# Minibinder design review: a DUF632 protein from Phaseolus angularis

The target was a DUF632 domain-containing protein from Phaseolus angularis, the adzuki bean, and the sequence used may represent only one domain of it.

Target sequence: MEEYIEEQEERWRSLEFGERHHALIKQMKDHIAMQEEAVKHWKGSFSQLAMLANRAIEDIPKMVLDAEATTHFCNPPPEIMLFINHCKWLVGEMKAFIARVRK

Starting design, an 82-residue minibinder: MEMDVEKVFKEVMELAKGASKDEGILILLAGSAILEIQLAKSLIEYYSSDDPEIRKEKKKEIKMIFKFLRIIAKEIEKLKKQ

The predicted pose of the binder on its target:
């Protein structure tokens, strides 16, 4: 079990799986850059928080799709799977919240 | 670039405590999105680095962020039940 986990971590680091790994890294970096601008406006105003949520709803699914495509290519480490699953959960909760408060 | 995740978590929890139900949920959701950004950065650095000290530091940060995300998720569920 521990040897399998270490082997999967080496595959995620390896440039041989690199095309899809690089695509995931690029999507994560692009998402970070876009969200850092929104984070600078973290002043507690409702409009700024709603803008952050709307950007997350648009950006996180793109990142998840690339990550899931990578998982079909190789088994990612557990931390990557937890990250993907949490992102899916978060987008669902944001959509449900926005739908509820819009009435 | 590198965000103090513990400070962000504490600020999010404090802001949510002083807010109405719906404002609290929105603050917690936004806080989760911010921490997801830092988690993505830490994961990238962990799997892109060959430096054992960087890997050790990032693994510790990753575990801490997952802990904070779980706490925030529980608080969101608590507020939804009110």
């Amino acid at each position: 079990m521990e040897e399998y986990i270490e082997e999967q971590e080496e595959r995620w680091r390896s440039l041989e799986f690199g095309e899809r790994h690089h695509a995931l890294i690029k999507q994560m970096k692009d998402h970070i850059a876009m969200q850092e601008e929104a984070v600078k406006h973290w002043k507690g105003s409702f409009s700024q928080l709603a803008m952050l949520a709307n950007r997350a709803i648009e950006d996180i699914p793109k990142m998840v799709l690339d990550a899931e495509a990578t998982t079909h290519f190789c088994n990612p480490p557990p931390e990557i799977m937890l990250f993907i699953n949490h992102c899916k959960w978060l987008v669902g909760e944001m959509k449900a919240f926005i739908a509820r408060v819009r009435k | 670039m590198e965000m103090d995740v513990e400070k962000v978590f504490k600020e999010v929890m404090e802001l949510a405590k002083g807010a109405s139900k719906d404002e609290g949920i929105l603050i917690l959701l936004a806080g989760s999105a911010i921490l997801e950004i830092q988690l993505a950065k830490s994961l990238i650095e962990y799997y892109s680095s060959d430096d054992p000290e960087i890997r050790k530091e990032k693994k510790k940060e990753i575990k801490m962020i997952f802990k904070f995300l779980r706490i925030i998720a529980k608080e969101i569920e608590k507020l939804k039940k009110q």

The site lay mostly on the target's helices. It included the aromatic residues W42, F46, F83 and F97, along with charged ones such as E79, E93 and R100. The starting binder met it chiefly through helix 2, with support from helix 3.

Every structure and binding outcome here was computed, and none was measured. Each candidate was made from the best design so far and compared with it. All substitutions were in the binder.

## 1. A30W and I76Y

Introducing A30W and I76Y was predicted to lower binding to the target sharply. Binder A30, in helix 2, had rested against target W42 and L49, while I76 in helix 3 only grazed target W89 and E93. The candidate could not be placed reliably on the target, so its new contacts were unknown. Tryptophan may have been too large for the space alanine occupied, although a cost from the tyrosine could not be excluded. The starting design was retained.

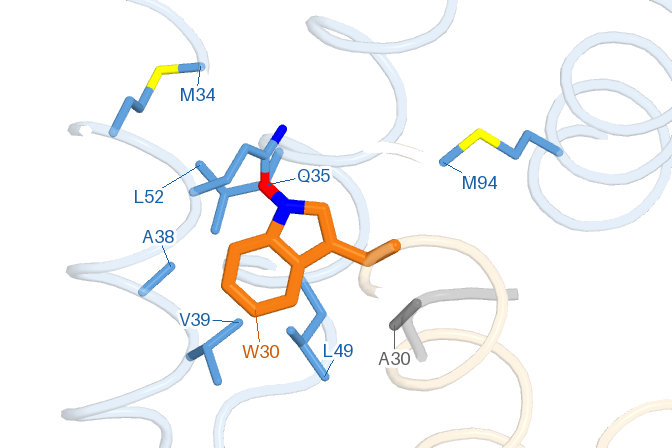
A30W is shown near target V39, L49 and L52, with the old side chain in gray, the new one in orange and target residues in blue. Dashes in these pictures mark polar contacts in a single prediction; the text follows the consensus of the predictions, so the two can differ.

## 2. L26F and A30L

Here L26F and A30L, both in helix 2, lowered predicted binding. The phenylalanine at binder position 26 reached the same target residues as the leucine had: F46, L49 and F97. Binder L30 kept target W42 but lost L49, and binder I34 came away from target L52. Larger side chains thus yielded less contact, perhaps because they held the helix slightly off the surface. Neither substitution was kept.

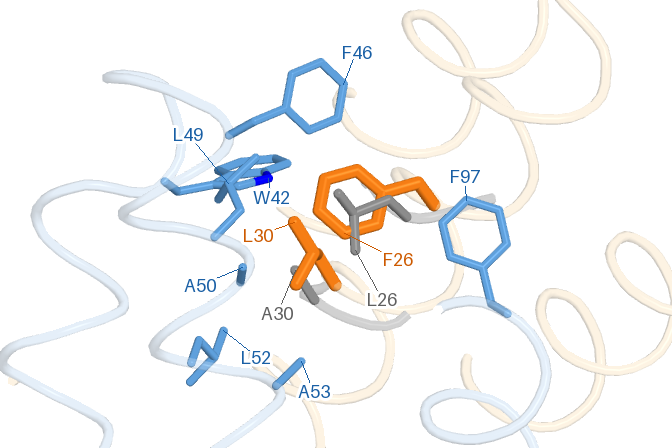
L26F and A30L are shown with target W42, F46, L49 and F97.

## 3. I37H and L39I

Once I37H and L39I were made, the binder was expected to grip the target more loosely than the best design so far. In helix 2, binder I37 had lain against target I32 and Q35, whereas histidine touched Q35 and V39. Position 39 stayed on target F83. Binder E36 gained a hydrogen bond to the backbone of target C87, but binder Y47 lost its own to target E79. A polar ring may have suited this spot less than isoleucine, though the two substitutions were not separated. Both were dropped.

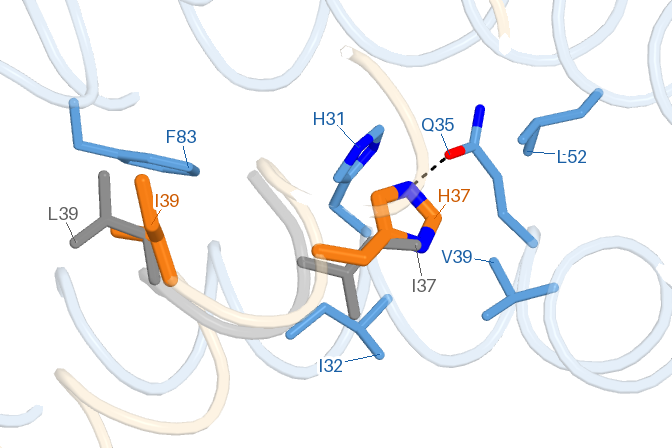
I37H and L39I are shown with target I32, Q35, V39 and F83.

## 4. A40I and L43N

The predicted affinity of the A40I and L43N candidate came out far behind that of the best design so far. Both positions were in helix 2, where binder A40 had met target I32 and F83, and binder L43 had covered target M28, E79 and F83. No dependable model of the new complex emerged. Isoleucine may have crowded a tight space, while asparagine put a polar amide against largely nonpolar partners. Either could have caused the loss, and the starting design stood.

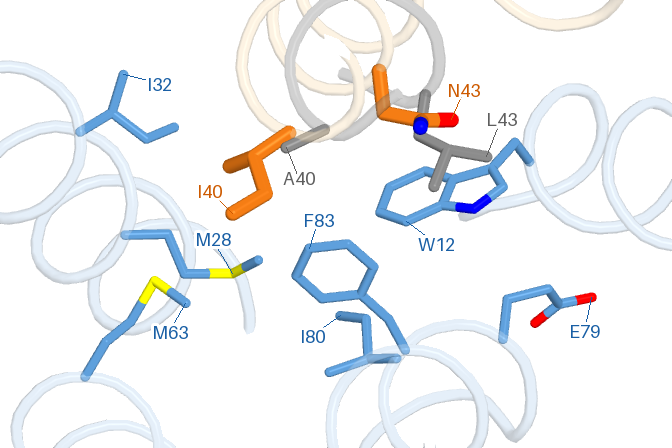
A40I and L43N are shown with target M28, I32, E79 and F83.

## 5. L29F and A33Y

The binder bearing L29F and A33Y was predicted to engage the target more tightly than the best design so far. Binder F29, in helix 2, kept the leucine's partners, target E93, M94 and F97. The bigger difference lay one turn along, where A33 had only brushed target A56, L90 and M94. Y33 reached target V39, L52, A56 and I60, and both leaned on and hydrogen-bonded to Q35.

Elsewhere, binder E11 formed a salt bridge with target K43 and binder D22 met target F46, while binder I34 lost target L52. The tyrosine plausibly filled a vacant hydrophobic hollow and found a partner for its hydroxyl, but the gain belonged to the pair. Both were carried forward.

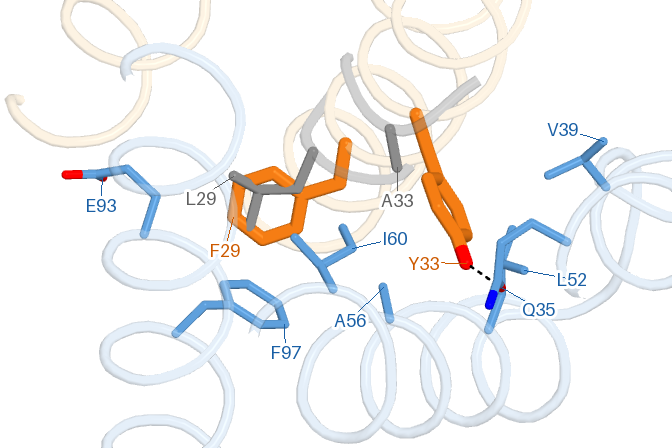
A33Y and L29F are shown with target Q35, V39, L52, A56, I60, E93 and F97.

## 6. F29K and R55E

With F29K and R55E, predicted binding came out much weaker than for the best design so far. Binder F29 had lain across target E93, M94 and F97, and binder R55, in helix 3, had been close to the like-charged target R13. The candidate had no trustworthy bound arrangement. Glutamate might have relieved that repulsion, but lysine brought a charge to a mostly nonpolar patch, which seemed the likelier problem. The pair was discarded.

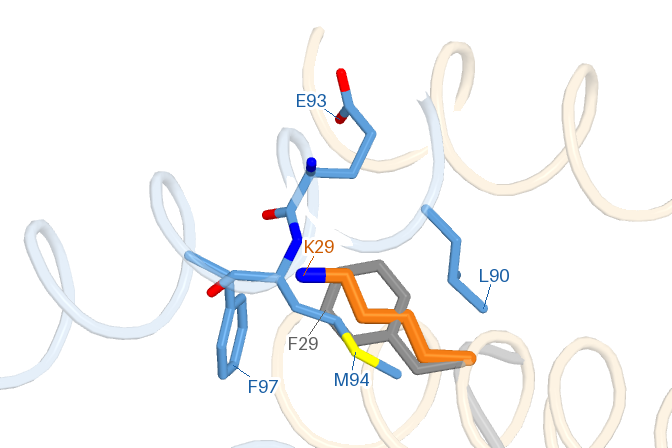
F29K is laid onto the earlier design's pose, with target L90, E93, M94 and F97.

## 7. A40S and S48T

Introducing A40S and S48T was predicted to raise binding to the target. In helix 2, binder S40 sat against target I32 and F83 just as alanine had. Binder S48 had made no lasting contact, and threonine there only skimmed target I25. These small differences did not explain the gain, although serine was evidently compact enough for the modelled space at position 40. Both substitutions joined the best design so far.

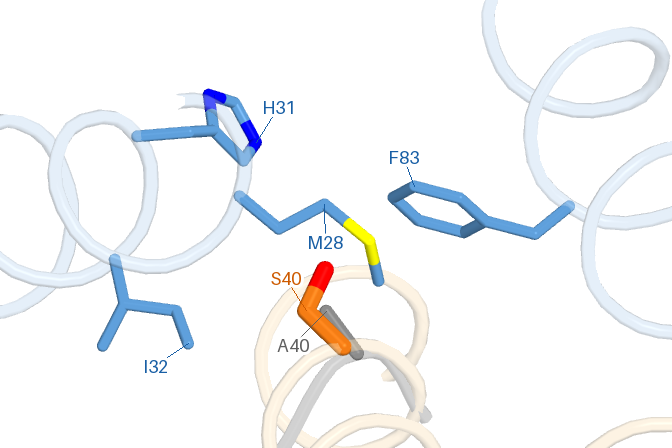
A40S is shown with target M28, H31, I32 and F83.

## 8. E11F and E23Q

Here E11F and E23Q lowered computed binding. Binder E11, in helix 1, had formed a salt bridge with target K43, whereas phenylalanine found no stable partner. Binder V12 also lost target W42, and L15 lost both W42 and K43. In helix 2, Q23 settled more firmly on target F46 than the glutamate had, and F29 gained target L90. The charge pair may have helped hold helix 1 against this target loop. Neither substitution was adopted.

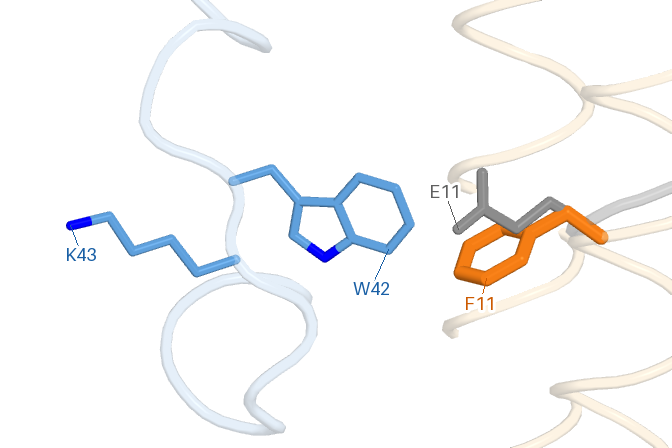
E11F is shown with target W42 and K43.

## 9. E11D and E36R

Once E11D and E36R were made, the binder was expected to grip the target far more loosely than the best design so far. Binder E11 had paired with target K43. Binder E36, in helix 2, had hydrogen-bonded to target H31 and lain against F83 and C87. The new complex was too uncertain to read contacts from. Aspartate kept the charge but shortened its reach, and a long, charged arginine may have fitted poorly beside F83 and C87. Both were set aside.

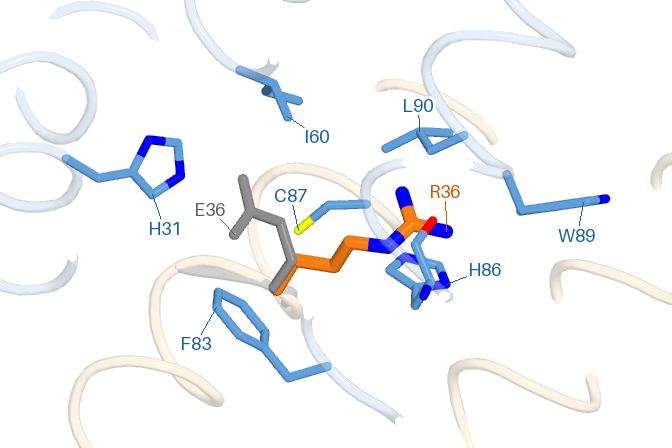
E36R is laid onto the earlier design's pose, with target H31, F83, H86 and C87.

## 10. L26M and I27P

The modelled affinity of the L26M and I27P candidate fell far behind that of the best design so far. Binder M26 kept target F46, A50 and F97 but lost L49. P27 rested on L49, which the isoleucine had only grazed along with W42. Binder E11 and L15 lost their packing against target K43, and D22 left target F46. Proline lacks a backbone amide hydrogen and may have distorted helix 2, though methionine could also have contributed. The pair was not kept.

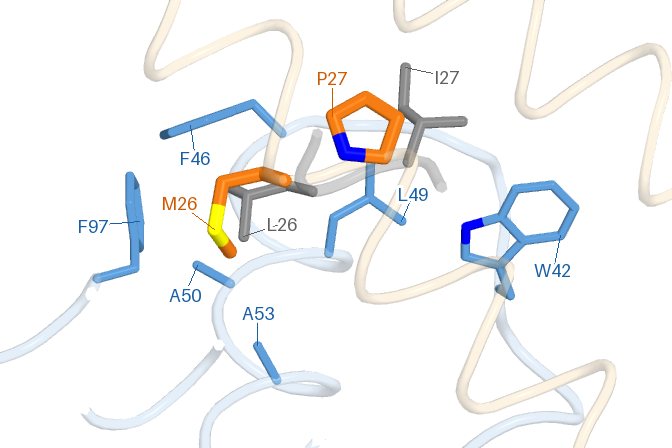
L26M and I27P are shown with target W42, F46, L49, A50 and F97.

## 11. G18K and E36L

The binder bearing G18K and E36L was predicted to engage the target much more tightly than the best design so far. Position 18, in helix 1, had no persistent target contact before or after. Binder L36 gave up the glutamate's hydrogen bond to target H31 and nestled against F83, H86 and C87.

Binder F29, I62 and I76 gained target L90, E79 and W89, respectively, and binder K21 was no longer close to the like-charged target R100. Binder I37 lost target I32, and L43 lost target M28. Leucine probably spared the interface the cost of burying a charge, but replacing glycine may also have steadied helix 1. Both substitutions were carried forward.

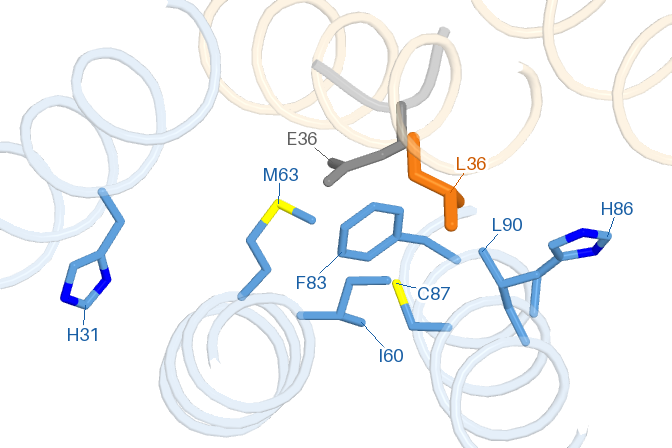
E36L is shown with target H31, F83, H86 and C87.

## 12. L36Y and I44V

With L36Y and I44V, predicted binding came out far weaker than for the best design so far. Binder Y36 kept target F83 and C87, lost H86 and extended to I60 and M63. Further along helix 2, V44 retained target M28 and K29 and added I25, while Y47 gained target I80. However, binder A30 lost target W42, and I62 and F66 both lost target E79. The large ring may have gained its reach by disturbing the fit elsewhere. Both substitutions were dropped.

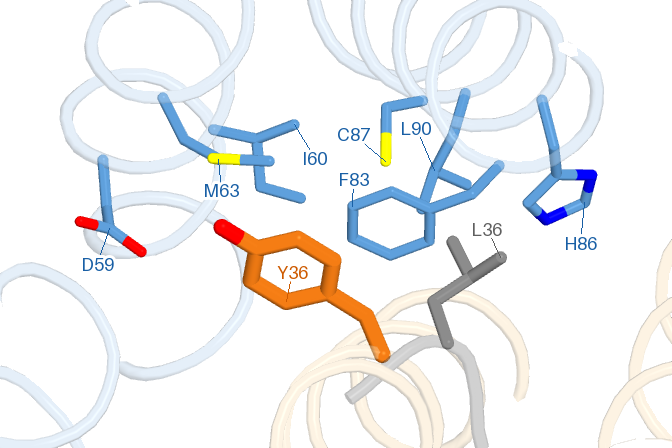
L36Y is shown with target I60, M63, F83, H86 and C87.

## 13. L15F and E77W

Introducing L15F and E77W was predicted to leave binding to the target about intact. Binder F15, in helix 1, met target W42 and K43 as leucine had. In helix 3, W77 removed a like-charge pairing with target E93 but made no lasting contact itself. Binder Q38 gained a hydrogen bond to target E36, while binder E11, A30 and I76 lost packing against target K43, W42 and W89, respectively. Gains and losses may have cancelled, and the best design so far was unchanged.

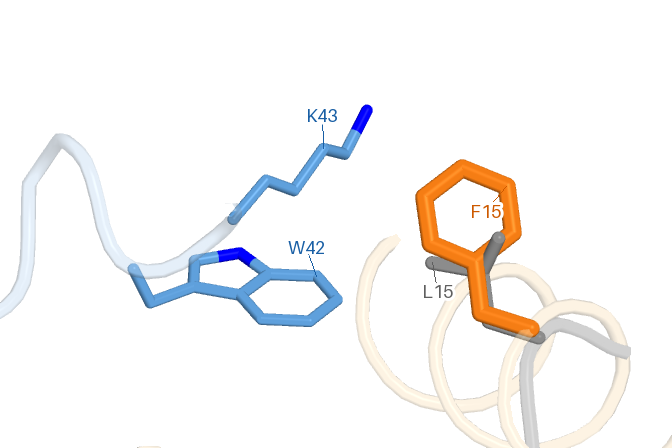
L15F is shown with target W42 and K43.

## 14. F29M and L36D

Here F29M and L36D lowered predicted binding steeply. Binder M29 preserved the phenylalanine's contacts with target L90, E93, M94 and F97. D36 stayed against target F83 and hydrogen-bonded to H86, but lost the leucine's packing on H86 and C87. Binder L43 and Y47 gained contacts, while E11, D22 and A30 lost some around target W42, K43 and F46. A short, charged side chain at position 36 seemed the likelier cause, though it was not tested alone. Neither was retained.

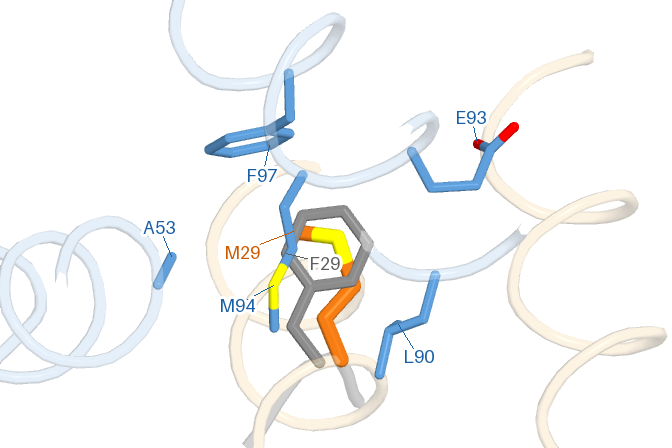
F29M is shown with target L90, E93, M94 and F97.

## 15. S32I and L36N

Once S32I and L36N were made, the binder was expected to grip the target much more loosely than the best design so far. In helix 2, binder I32 added target W89 to the serine's contact with L90. N36 behaved like aspartate, touching target F83 and hydrogen-bonding to H86 while losing C87. Binder Y33 lost its hydrogen bond to target Q35, and A30 and I76 left target W42 and W89. Since asparagine is neutral, the result suggested that position 36 needed nonpolar packing as well as an absence of charge. Both were discarded.

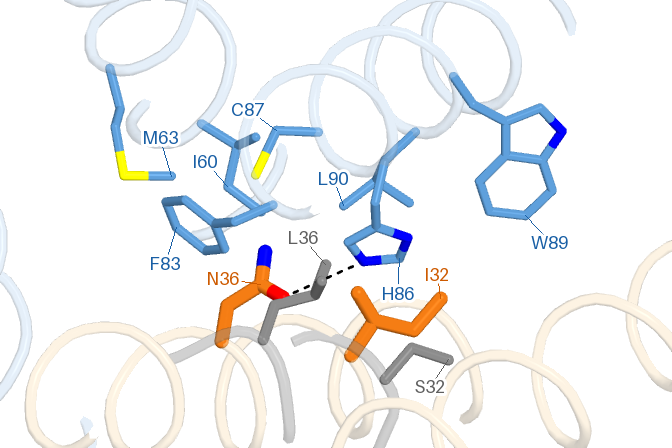
L36N and S32I are shown with target F83, H86, C87, W89 and L90.

## 16. L26V and Y46E

The predicted affinity of the L26V and Y46E candidate came out behind that of the best design so far. Binder V26 held target F46, A50 and F97 but no longer reached L49. At the far end of helix 2, binder Y46 had rested on target P77, whereas glutamate lost that contact and sat near the like-charged target E79. Helix 1 contacts also shifted, with V8 and E11 meeting target W42 as L15 let go. Poorer packing and charge repulsion could each have contributed. The pair was not adopted.

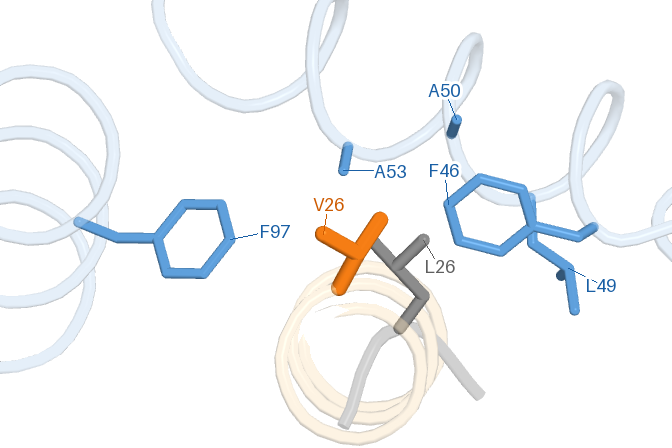
L26V is shown with target F46, L49, A50 and F97.

## 17. A30W and Y33L

The binder bearing A30W and Y33L was predicted to engage the target far less tightly than the best design so far. Binder W30 touched target V39 instead of W42. L33 met target A56, L90 and M94, giving up the tyrosine's hydrogen bond to Q35 and its reach to V39, L52 and I60. Binder E11 lost its salt bridge to target K43, and V12 left target W42. Added contacts from binder I37 and Y47 did not compensate. Crowding at position 30 and an emptier hollow at 33 were both plausible causes. Neither substitution was kept.

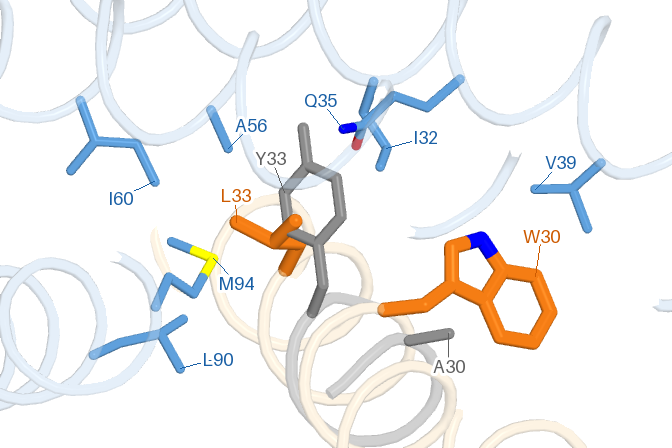
Y33L and A30W are shown with target Q35, V39, A56, I60, L90 and M94.

## 18. I34V and L39M

With I34V and L39M, predicted binding came out about equal to that of the best design so far. In helix 2, binder V34 kept target V39 and W42, and M39 kept target F83. Binder F66 exchanged target E79 and F83 for H86. Both positions appeared to tolerate these modest changes among nonpolar side chains, but with no advantage the candidate was not carried forward.

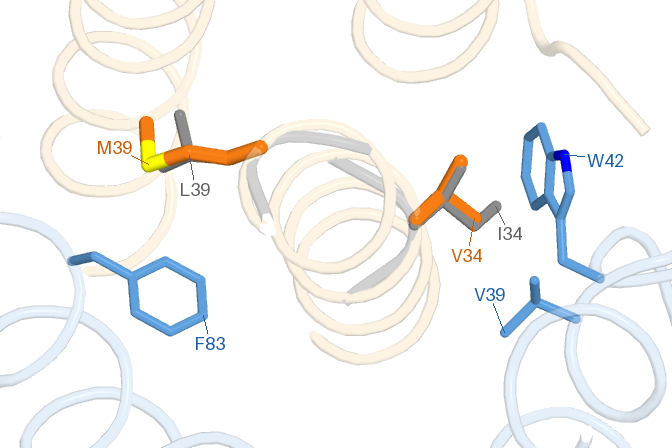
I34V and L39M are shown with target V39, W42 and F83.

## The best design

The best design overall was candidate 11, carrying G18K, L29F, A33Y, E36L, A40S and S48T. It was predicted to bind far better than the starting design, and its interface was modelled with confidence.

Final sequence: MEMDVEKVFKEVMELAKKASKDEGILILFAGSYILLIQLSKSLIEYYTSDDPEIRKEKKKEIKMIFKFLRIIAKEIEKLKKQ

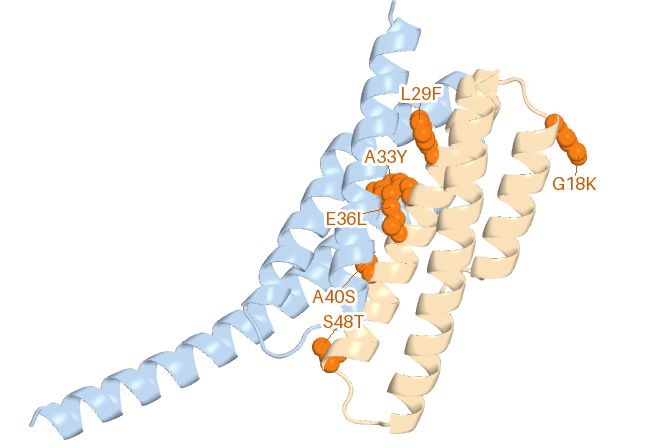
The final complex is shown with the target in pale blue, the binder in pale orange and side chains that differ from the start as orange spheres.

## What this target wanted from a binder

The predictions favored an interface carried by a largely hydrophobic face of binder helix 2. Because substitutions came in pairs, each preference remained an inference. Position 36 had the most support, with a medium-sized, nonpolar leucine against target F83, H86 and C87. Candidates with charged, short polar or large aromatic residues there all fared much worse.

The predictions also favored tyrosine at binder position 33, reaching target V39, L52, A56 and I60 and hydrogen-bonding to Q35. Phenylalanine at 29 and leucine at 26 covered the region around target F97. Small residues suited positions 30 and 40, and nonpolar ones suited 37 and 43, while 34 and 39 allowed some variation. At the edges, the favored design paired binder E11 with target K43 and D22 with target R100, and laid binder Y46 on target P77.

The features to avoid, by these predictions, were bulk at binder positions 30 and 40, proline at 27, a charge at 29 or 36, and an acidic residue at 46 near target E79. A new hydrogen bond seldom appeared to make up for lost nonpolar packing.